The target is a restriction endonuclease type IV Mrr domain-containing protein from Penicillium, possibly just one domain of it.

Target sequence: MYGIWNAILALQFPVAQGYIIRPQDRHTSQSGEQGFSDLHVFQYRNNATNADKFLIVQCKRAGTETQNAVWEQAVDQLSRYLSATHGKRRPAARTPVYGIAAVGRYVRVYKYNDVNQMVLNWVPKGMRWKMWNLKDHPQQIQRILDHILNNH

Starting minibinder sequence: HNLTKEEARAMQAHRKVVLPALKRLIDRLQKKLAAQGGNADPALVQRIDILEAGYSWLAYVVRAND

Predicted complex (target, then binder):
Amino acid sequence: MYGIWNAILALQFPVAQGYIIRPQDRHTSQSGEQGFSDLHVFQYRNNATNADKFLIVQCKRAGTETQNAVWEQAVDQLSRYLSATHGKRRPAARTPVYGIAAVGRYVRVYKYNDVNQMVLNWVPKGMRWKMWNLKDHPQQIQRILDHILNNH
Amino acid sequence: HNLTKEEARAMQAHRKVVLPALKRLIDRLQKKLAAQGGNADPALVQRIDILEAGYSWLAYVVRAND
Repeated sequence: MYGIWNAILALQFPVAQGYIIRPQDRHTSQSGEQGFSDLHVFQYRNNATNADKFLIVQCKRAGTETQNAVWEQAVDQLSRYLSATHGKRRPAARTPVYGIAAVGRYVRVYKYNDVNQMVLNWVPKGMRWKMWNLKDHPQQIQRILDHILNNH
Repeated sequence: HNLTKEEARAMQAHRKVVLPALKRLIDRLQKKLAAQGGNADPALVQRIDILEAGYSWLAYVVRAND
């Protein structure tokens, strides 16, 4: 029922600043089937005529974090969604755009590369890229989300 | 500045509404798991696990009086 990532994003990207979070739930099973959710984050700027999608969170089933194929699928999905939205933008319009893969409690962070039209491993300057853990790395995840809030 | 007031309002809502509701859900699911005894449903275990991790992160950010 509660989307942990929906709650995280709602705290970090407030609606009063024009942020809108669009969850995409295809299915949810109470019998133990995993829920896949794509959370797309937009900001409406002062003119309110356009919404900029600058972040997608891809959620995958807990317990699959040791499978490289699960992470590769999330990266491919992030790349396809972001390139479909941003792949034709001019260089002067290339504001930073990000992707997060979340497999259970584990988190990897990416940034969209306009030249390659795919997401690449990314963290803010001064951090090491790694698999983060919502419980064990709360400060680091907060720093990443703060960077995204302030740099898109 | 509306930005500062909105942040305070969001922190209050998380502190007063969201975190307590999430804690009650986790407690309810832990009781359900305990009632299953040795036949614990793996899906329920995984659900509790991610909810606890998410609770831990949200509580950290809200700084609920450590």

Every structure here and every change in binding comes from computation, and none has been checked by measurement.

## Mutant 1: Leu58Tyr

Is Leu58Tyr a gain-of-affinity swap for the binder?

Prediction: No, it reduces affinity. Leu58, in the binder's second helix, rests against the target's Ala7 and Ile8. With tyrosine there, no reliable bound arrangement emerges. A long ring with a polar tip probably suits this nonpolar patch less well than leucine does. The starting design remains the incumbent, the best design so far.

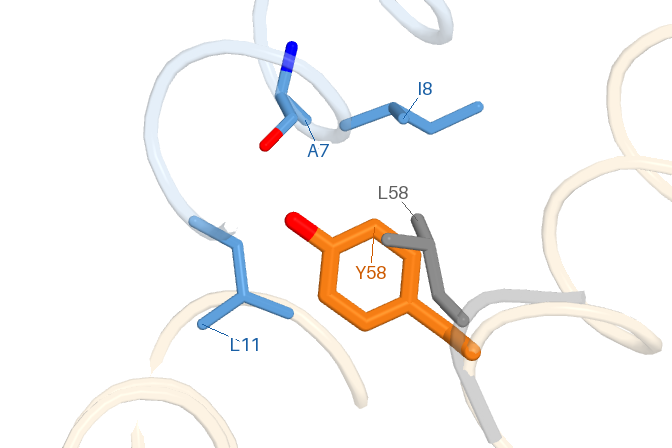
Leu58Tyr, with the old side chain in gray, the new one in orange and the target's Ala7, Ile8 and Leu11 in blue. Here and below, any dashes link polar atoms that lie close in one sampled model; the description keeps to bonds found in a majority of the models.

## Mutant 2: Ser56Asn

Is the Ser56Asn mutant expected to be the better binder?

Prediction: No, it comes out worse. Ser56, in the second helix, lies against the target's Lys135, and the mutant cannot be placed on the target with confidence. Both side chains are polar, so asparagine's extra size may be the problem. Serine stays.

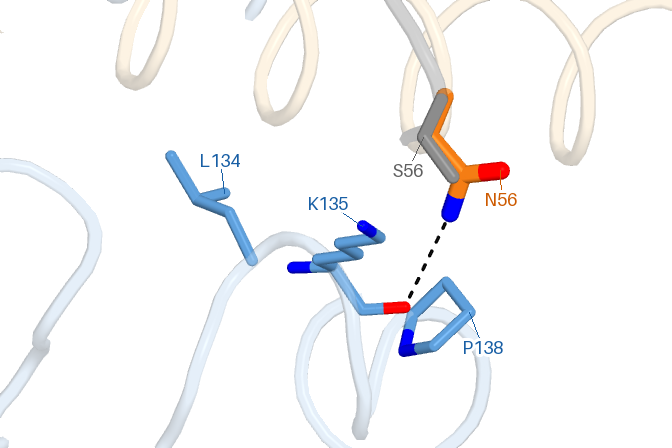
Ser56Asn beside the target's Leu134, Lys135 and Pro138.

## Mutant 3: Ile50Leu

With Ile50Leu, does the binder become less sticky toward the target?

Prediction: No, it becomes stickier. Both residues reach from the second helix to Gly104, in a target loop, so the contacts alone do not explain the gain. Leucine branches farther from the backbone and generally suits a helix better, which may help. Ile50Leu becomes the incumbent.

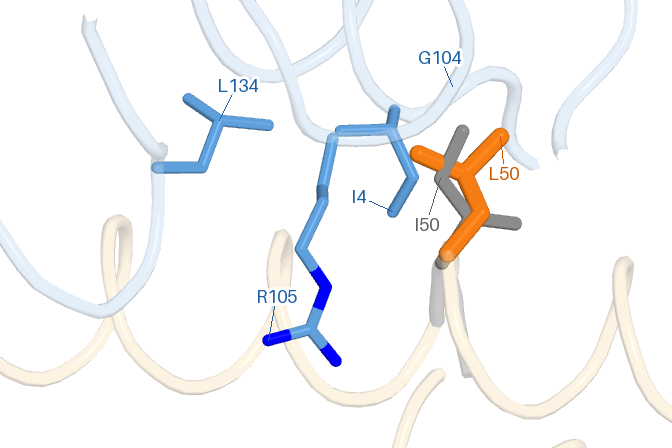
Ile50Leu among the target's Ile4, Gly104, Arg105 and Leu134.

## Mutant 4: Trp57Val

What does Trp57Val do to binding?

Prediction: It impairs binding severely. From the second helix, Trp57 nestles among the target's Ile8, Leu134, Pro138, Ile141, Gln142 and Leu145, and hydrogen bonds to the backbone of Pro138. The valine mutant has no convincing binding mode, probably because so short a side chain leaves this largely hydrophobic pocket unfilled. The swap is dropped.

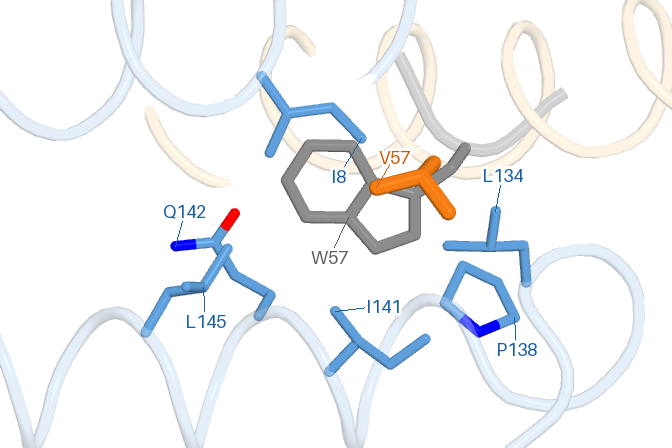
Trp57Val with the target's Ile8, Leu134, Pro138, Ile141, Gln142 and Leu145.

## Mutant 5: Val61Asp

Is binding impaired by Val61Asp?

Prediction: Yes, it is impaired. Val61, late in the second helix, touches the target's Leu11 and Gln142. Where the mutant would sit is uncertain, but pressing a charged group against leucine would likely mean shedding water for little return. The incumbent keeps valine.

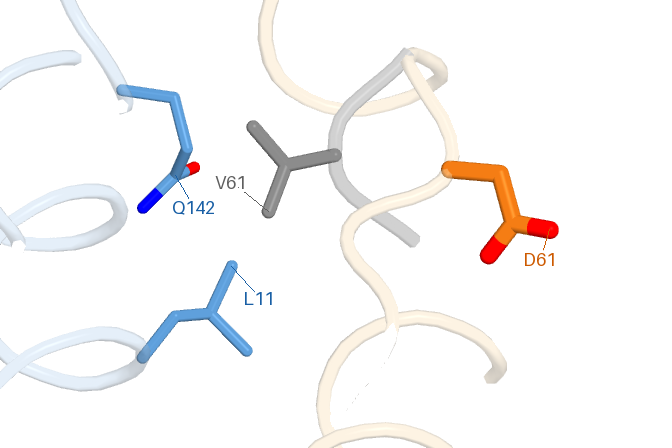
Val61Asp near the target's Leu11 and Gln142.

## Mutant 6: Arg47Met

Does Arg47Met bring a gain in affinity?

Prediction: No, it reduces affinity sharply. Arg47, in the second helix, only grazes the target's Met1, yet the mutant yields no trustworthy complex. That slight contact does not account for the loss. Arginine may matter through its charge or by supporting the binder's own fold, and it is retained.

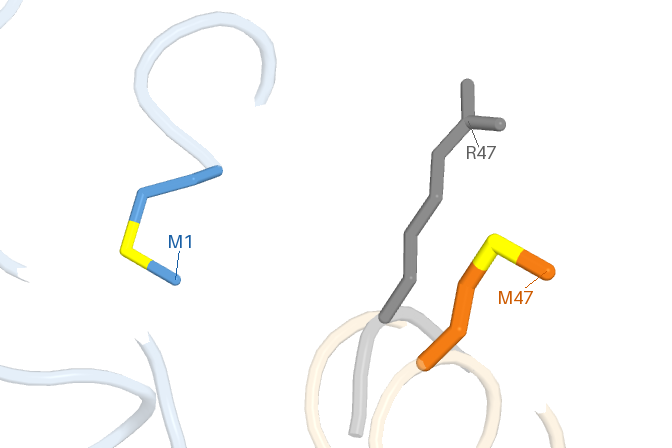
Arg47Met with the target's Met1.

## Mutant 7: Met11Asp

Is the Met11Asp mutant the better binder here?

Prediction: No, it is worse. The binder's Met11, in the first helix, leans on the target's Leu11. With aspartate, the binder's placement becomes unclear. As at binder position 61, a negative charge seems unwelcome near this hydrophobic surface, and the incumbent is unchanged.

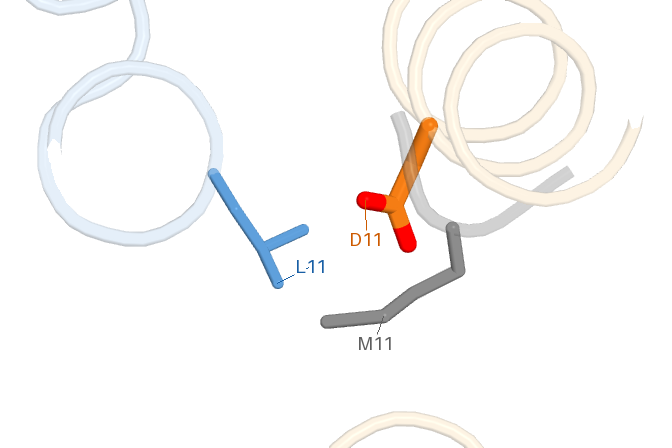
Met11Asp laid onto the earlier design's pose, next to the target's Leu11.

## Mutant 8: Leu58Trp

Does Leu58Trp make the binder less sticky toward the target?

Prediction: Yes, far less sticky. Leucine fits against the target's Ala7 and Ile8, whereas the tryptophan mutant finds no dependable fit. Tyrosine hurts here and the larger tryptophan hurts more, which suggests that room against this target helix is limited. Leucine stays.

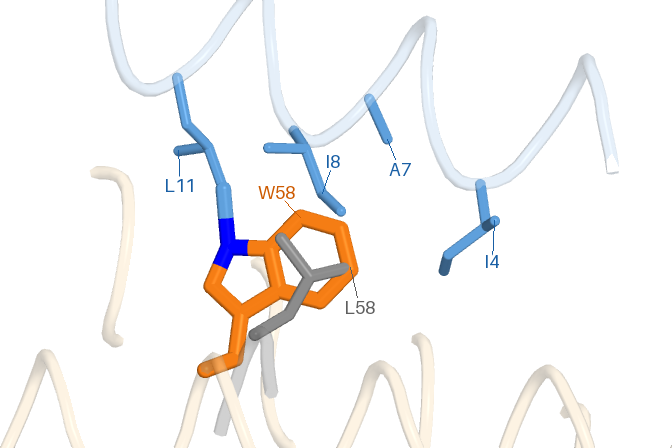
Leu58Trp facing the target's Ile4, Ala7, Ile8 and Leu11.

## Mutant 9: Trp57Phe

How does Trp57Phe affect binding?

Prediction: It enhances binding. Phenylalanine keeps the contacts with the target's Ile8, Leu134, Pro138, Ile141 and Leu145, giving up the one with Gln142 and the hydrogen bond to the Pro138 backbone. That bond therefore looks dispensable. Taken with the valine result, the pocket appears to need a substantial hydrophobic group, and a phenyl ring may fit more comfortably than tryptophan's indole. The incumbent is now Ile50Leu + Trp57Phe.

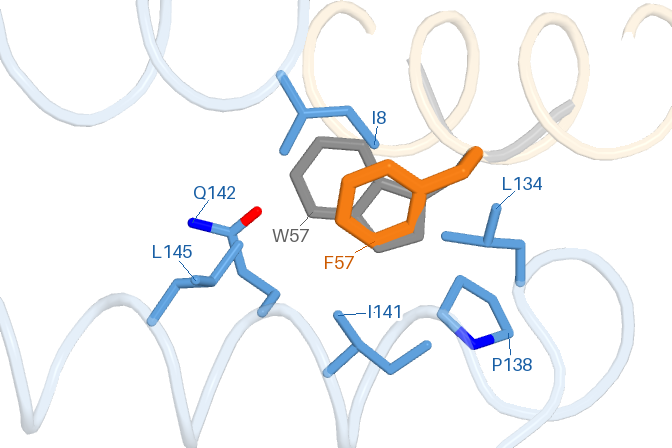
Trp57Phe among the target's Ile8, Leu134, Pro138, Ile141, Gln142 and Leu145.

## Mutant 10: Tyr60Phe

Does Tyr60Phe impair binding?

Prediction: No, binding is preserved. Tyr60, in the second helix, lies on the target's Pro138 and Gln139. Phenylalanine keeps both and adds the target's Gln142, which the binder's Val61 stops touching. The ring seems to do the work, with little help from the hydroxyl. With no clear gain, the incumbent keeps tyrosine.

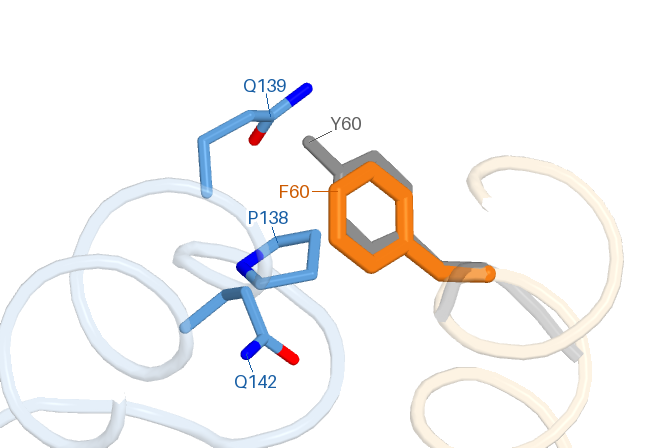
Tyr60Phe alongside the target's Pro138, Gln139 and Gln142.

## Mutant 11: Gln12Asn

Is Gln12Asn a gain-of-affinity swap?

Prediction: No, affinity is essentially unchanged. Neither amide at this first-helix position makes lasting contact with the target, which may be why shortening it matters little. The binder's Val61 again parts from the target's Gln142, at no evident cost. The swap is not kept.

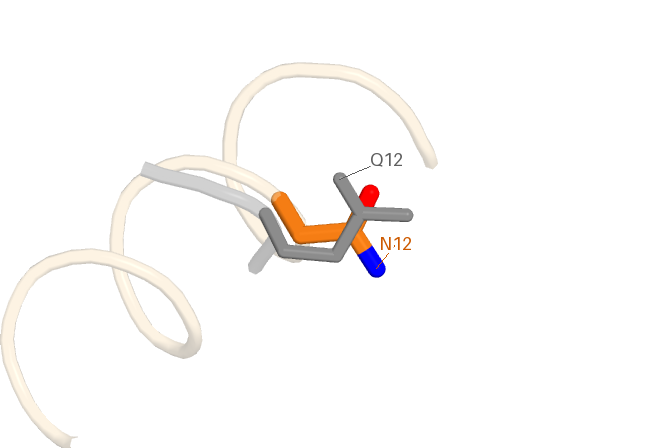
Gln12Asn, with no target residue close enough to be drawn.

## Mutant 12: Ser56Asp

Is the Ser56Asp mutant expected to outdo the incumbent?

Prediction: No, it binds worse. Aspartate might look like a natural partner for the target's Lys135, but it only brushes the lysine that serine sits against, and no salt bridge appears. The binder's Val61 also loses the target's Gln142. Since the similarly sized asparagine hurts too, size or shape probably counts for more than charge here. Serine is retained.

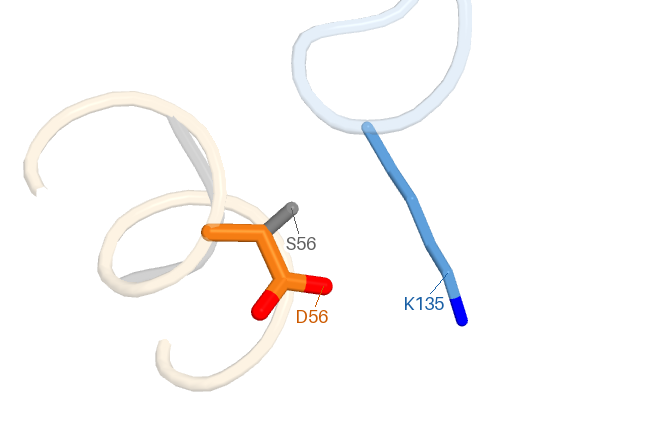
Ser56Asp next to the target's Lys135.

## Mutant 13: Glu6Asp

With Glu6Asp, does the binder lose stickiness?

Prediction: No, it is about equally sticky. Glu6, early in the first helix, reaches the target's Ala16, while the shorter aspartate has no consistent partner. That contact apparently contributes little, and the incumbent stands.

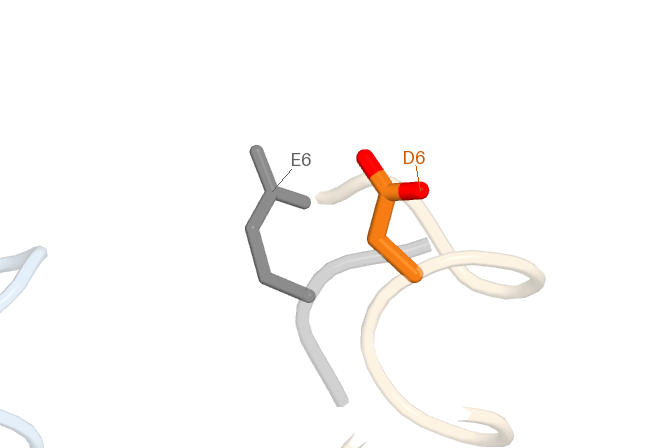
Glu6Asp, with the old binder laid onto the new pose and no target residue near enough to draw.

## Mutant 14: Leu58Ala

What does Leu58Ala do to binding?

Prediction: It impairs binding. Alanine loses leucine's hold on the target's Ala7 and Ile8 and only skims Leu11. The binder shifts, and its Met11 moves from the target's Leu11 to the target's Gln12, Pro14 and Leu149. The binder's Glu6 and His14 also leave the target's Ala16 and Ala7, respectively. Alanine seems too small where the aromatics seem too large, so leucine remains.

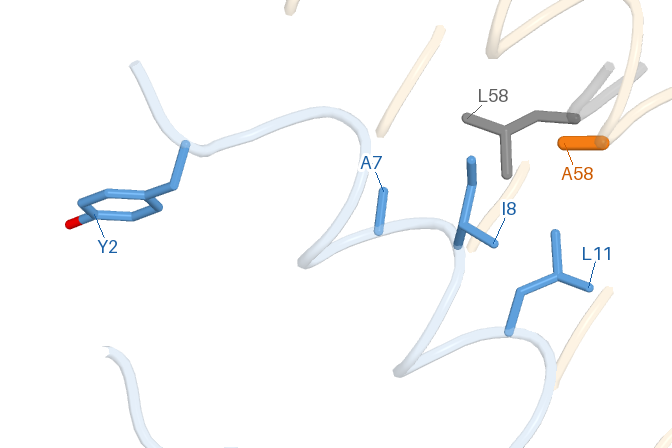
Leu58Ala with the target's Tyr2, Ala7, Ile8 and Leu11.

## Mutant 15: Arg47Met

Is binding impaired by Arg47Met now that the incumbent carries Phe57?

Prediction: Yes, it is impaired, though less severely than before. Here Arg47 lightly touches the target's Gly32 and Gln34, and methionine makes no persistent contact. The binder's Glu6 and Val61 also lose the target's Ala16 and Gln142, but those losses are tolerated in other mutants, so the cause remains unclear. Arginine stays again.

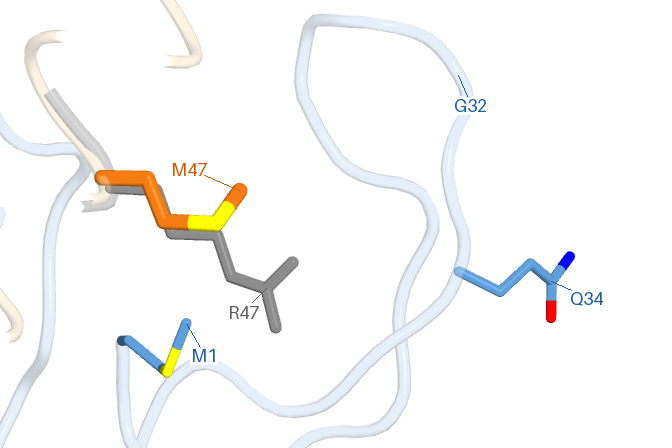
Arg47Met near the target's Met1, Gly32 and Gln34.

## Mutant 16: Val61Ile

Does Val61Ile raise affinity?

Prediction: No, it lowers affinity. Isoleucine still meets the target's Leu11 but lacks valine's contact with Gln142. That contact disappears harmlessly elsewhere, so an awkward fit of the added bulk may be the better explanation. The incumbent keeps valine.

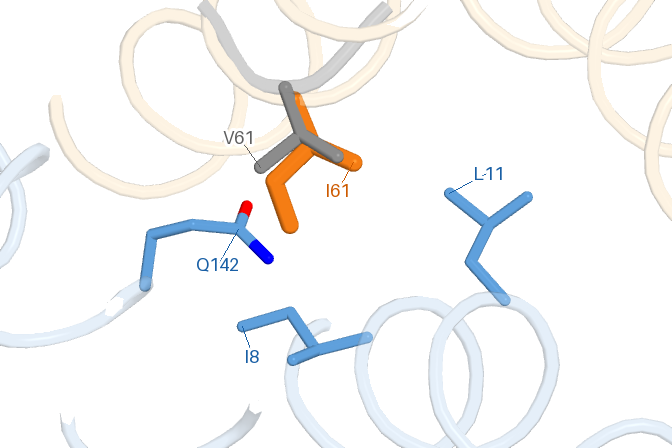
Val61Ile beside the target's Ile8, Leu11 and Gln142.

## Mutant 17: Pro20Arg

Is the Pro20Arg mutant the better binder here?

Prediction: Yes, far better. Neither proline nor arginine at this first-helix position holds a contact with the target, but the interface changes elsewhere. The binder's Arg15 and Val18 settle onto the target's Leu11, and its Phe57 picks up the target's Gln142. Meanwhile, the binder's Glu6, Met11 and His14 release the target's Ala16, Leu11 and Ala7, respectively.

Proline cannot donate the backbone hydrogen bond that a helix relies on, so replacing it plausibly lets the first helix lie better against the target. This swap alone cannot separate the removal of proline from the arrival of arginine. Pro20Arg joins the incumbent.

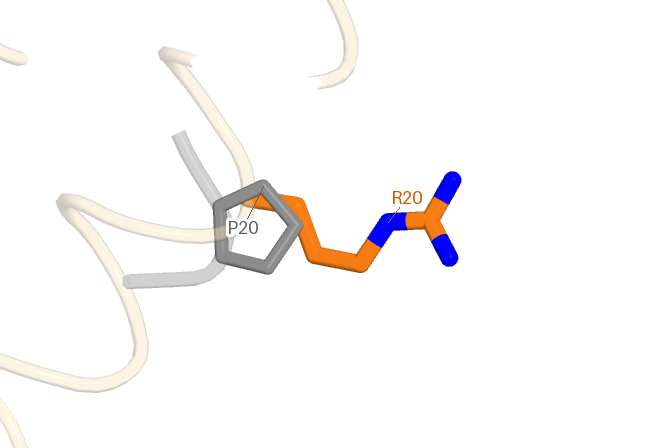
Pro20Arg, with no target residue within drawing range.

## Mutant 18: Met11Ala

With Met11Ala, does the binder become less sticky?

Prediction: No, it is about as sticky as the incumbent. The binder's Met11 now rests on the target's Pro14. Alanine gives that up, while the binder's His1 gains a hydrogen bond to the target's Asn150. Methionine's bulk looks dispensable in this arrangement, hinting that the earlier trouble lies with aspartate itself. The swap is not carried forward.

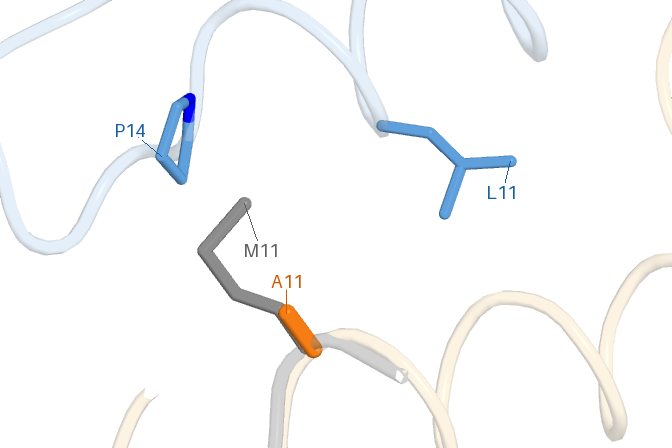
Met11Ala near the target's Leu11 and Pro14.

## Mutant 19: His1Tyr

How does His1Tyr affect binding?

Prediction: It leaves binding about the same. His1, in the binder's opening loop, hydrogen bonds to the target's Gln17, Tyr19 and Leu149 backbone, and lies against Tyr19, Leu149 and Asn150. Tyrosine keeps only the hydrogen bond from the binder's backbone to Asn150. The lost contacts may be worth little because a chain end tends to be mobile and exposed to water. Histidine stays.

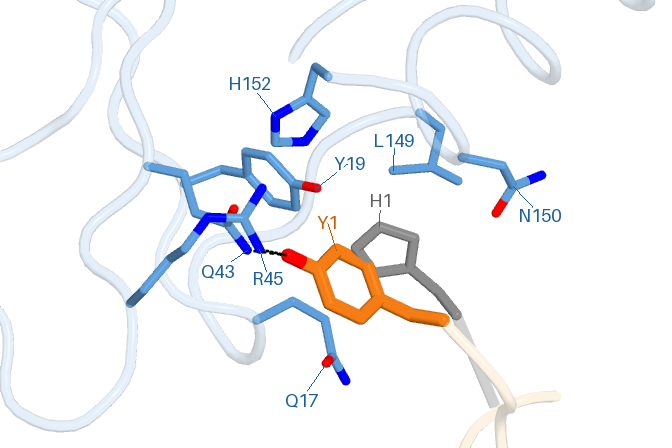
His1Tyr with the target's Gln17, Tyr19, Gln43, Arg45, Leu149, Asn150 and His152.

## The resulting design

The best design overall is Pro20Arg + Ile50Leu + Trp57Phe. It is predicted to bind far better than the starting design, and its interface is modelled with confidence.

Final sequence: HNLTKEEARAMQAHRKVVLRALKRLIDRLQKKLAAQGGNADPALVQRIDLLEAGYSFLAYVVRAND

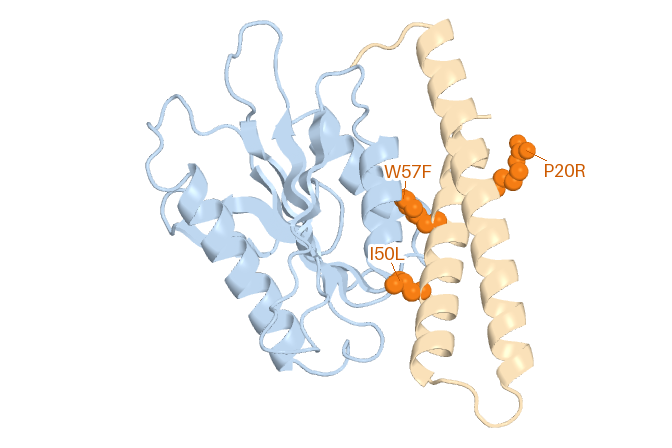
The whole final complex, with the target in pale blue, the binder in pale orange and the side chains that differ from the start as orange spheres.

## What this target wants

The predictions favor a hydrophobic face on the binder's second helix, with carefully sized side chains. At position 57, phenylalanine does best of those tried in the pocket lined by the target's Ile8, Leu134, Pro138, Ile141 and Leu145. Leucine is preferred at 58, against the target's Ile8 and Leu11, and at 50, against its Ile4, Gly104 and Arg105. Around these, the models favor a small serine at 56, tyrosine or phenylalanine at 60, and valine at 61. The binder's Asp49 forms a salt bridge with the target's Arg105, though no swap tests its value.

In the first helix, His14, Arg15 and Val18 cover the target's Leu11, and Leu22 meets the target's Ile4. Arginine is strongly favored over proline at binder position 20, and it also beats methionine at 47, despite little or no direct contact at either. Binder positions 1, 6 and 12 tolerate the swaps tried, and 11 accepts alanine.

The predictions argue against shrinking binder position 57 to valine, putting a large aromatic or alanine at 58, enlarging 56 or 61, and placing aspartate at 11 or 61, beside the target's hydrophobic Leu11.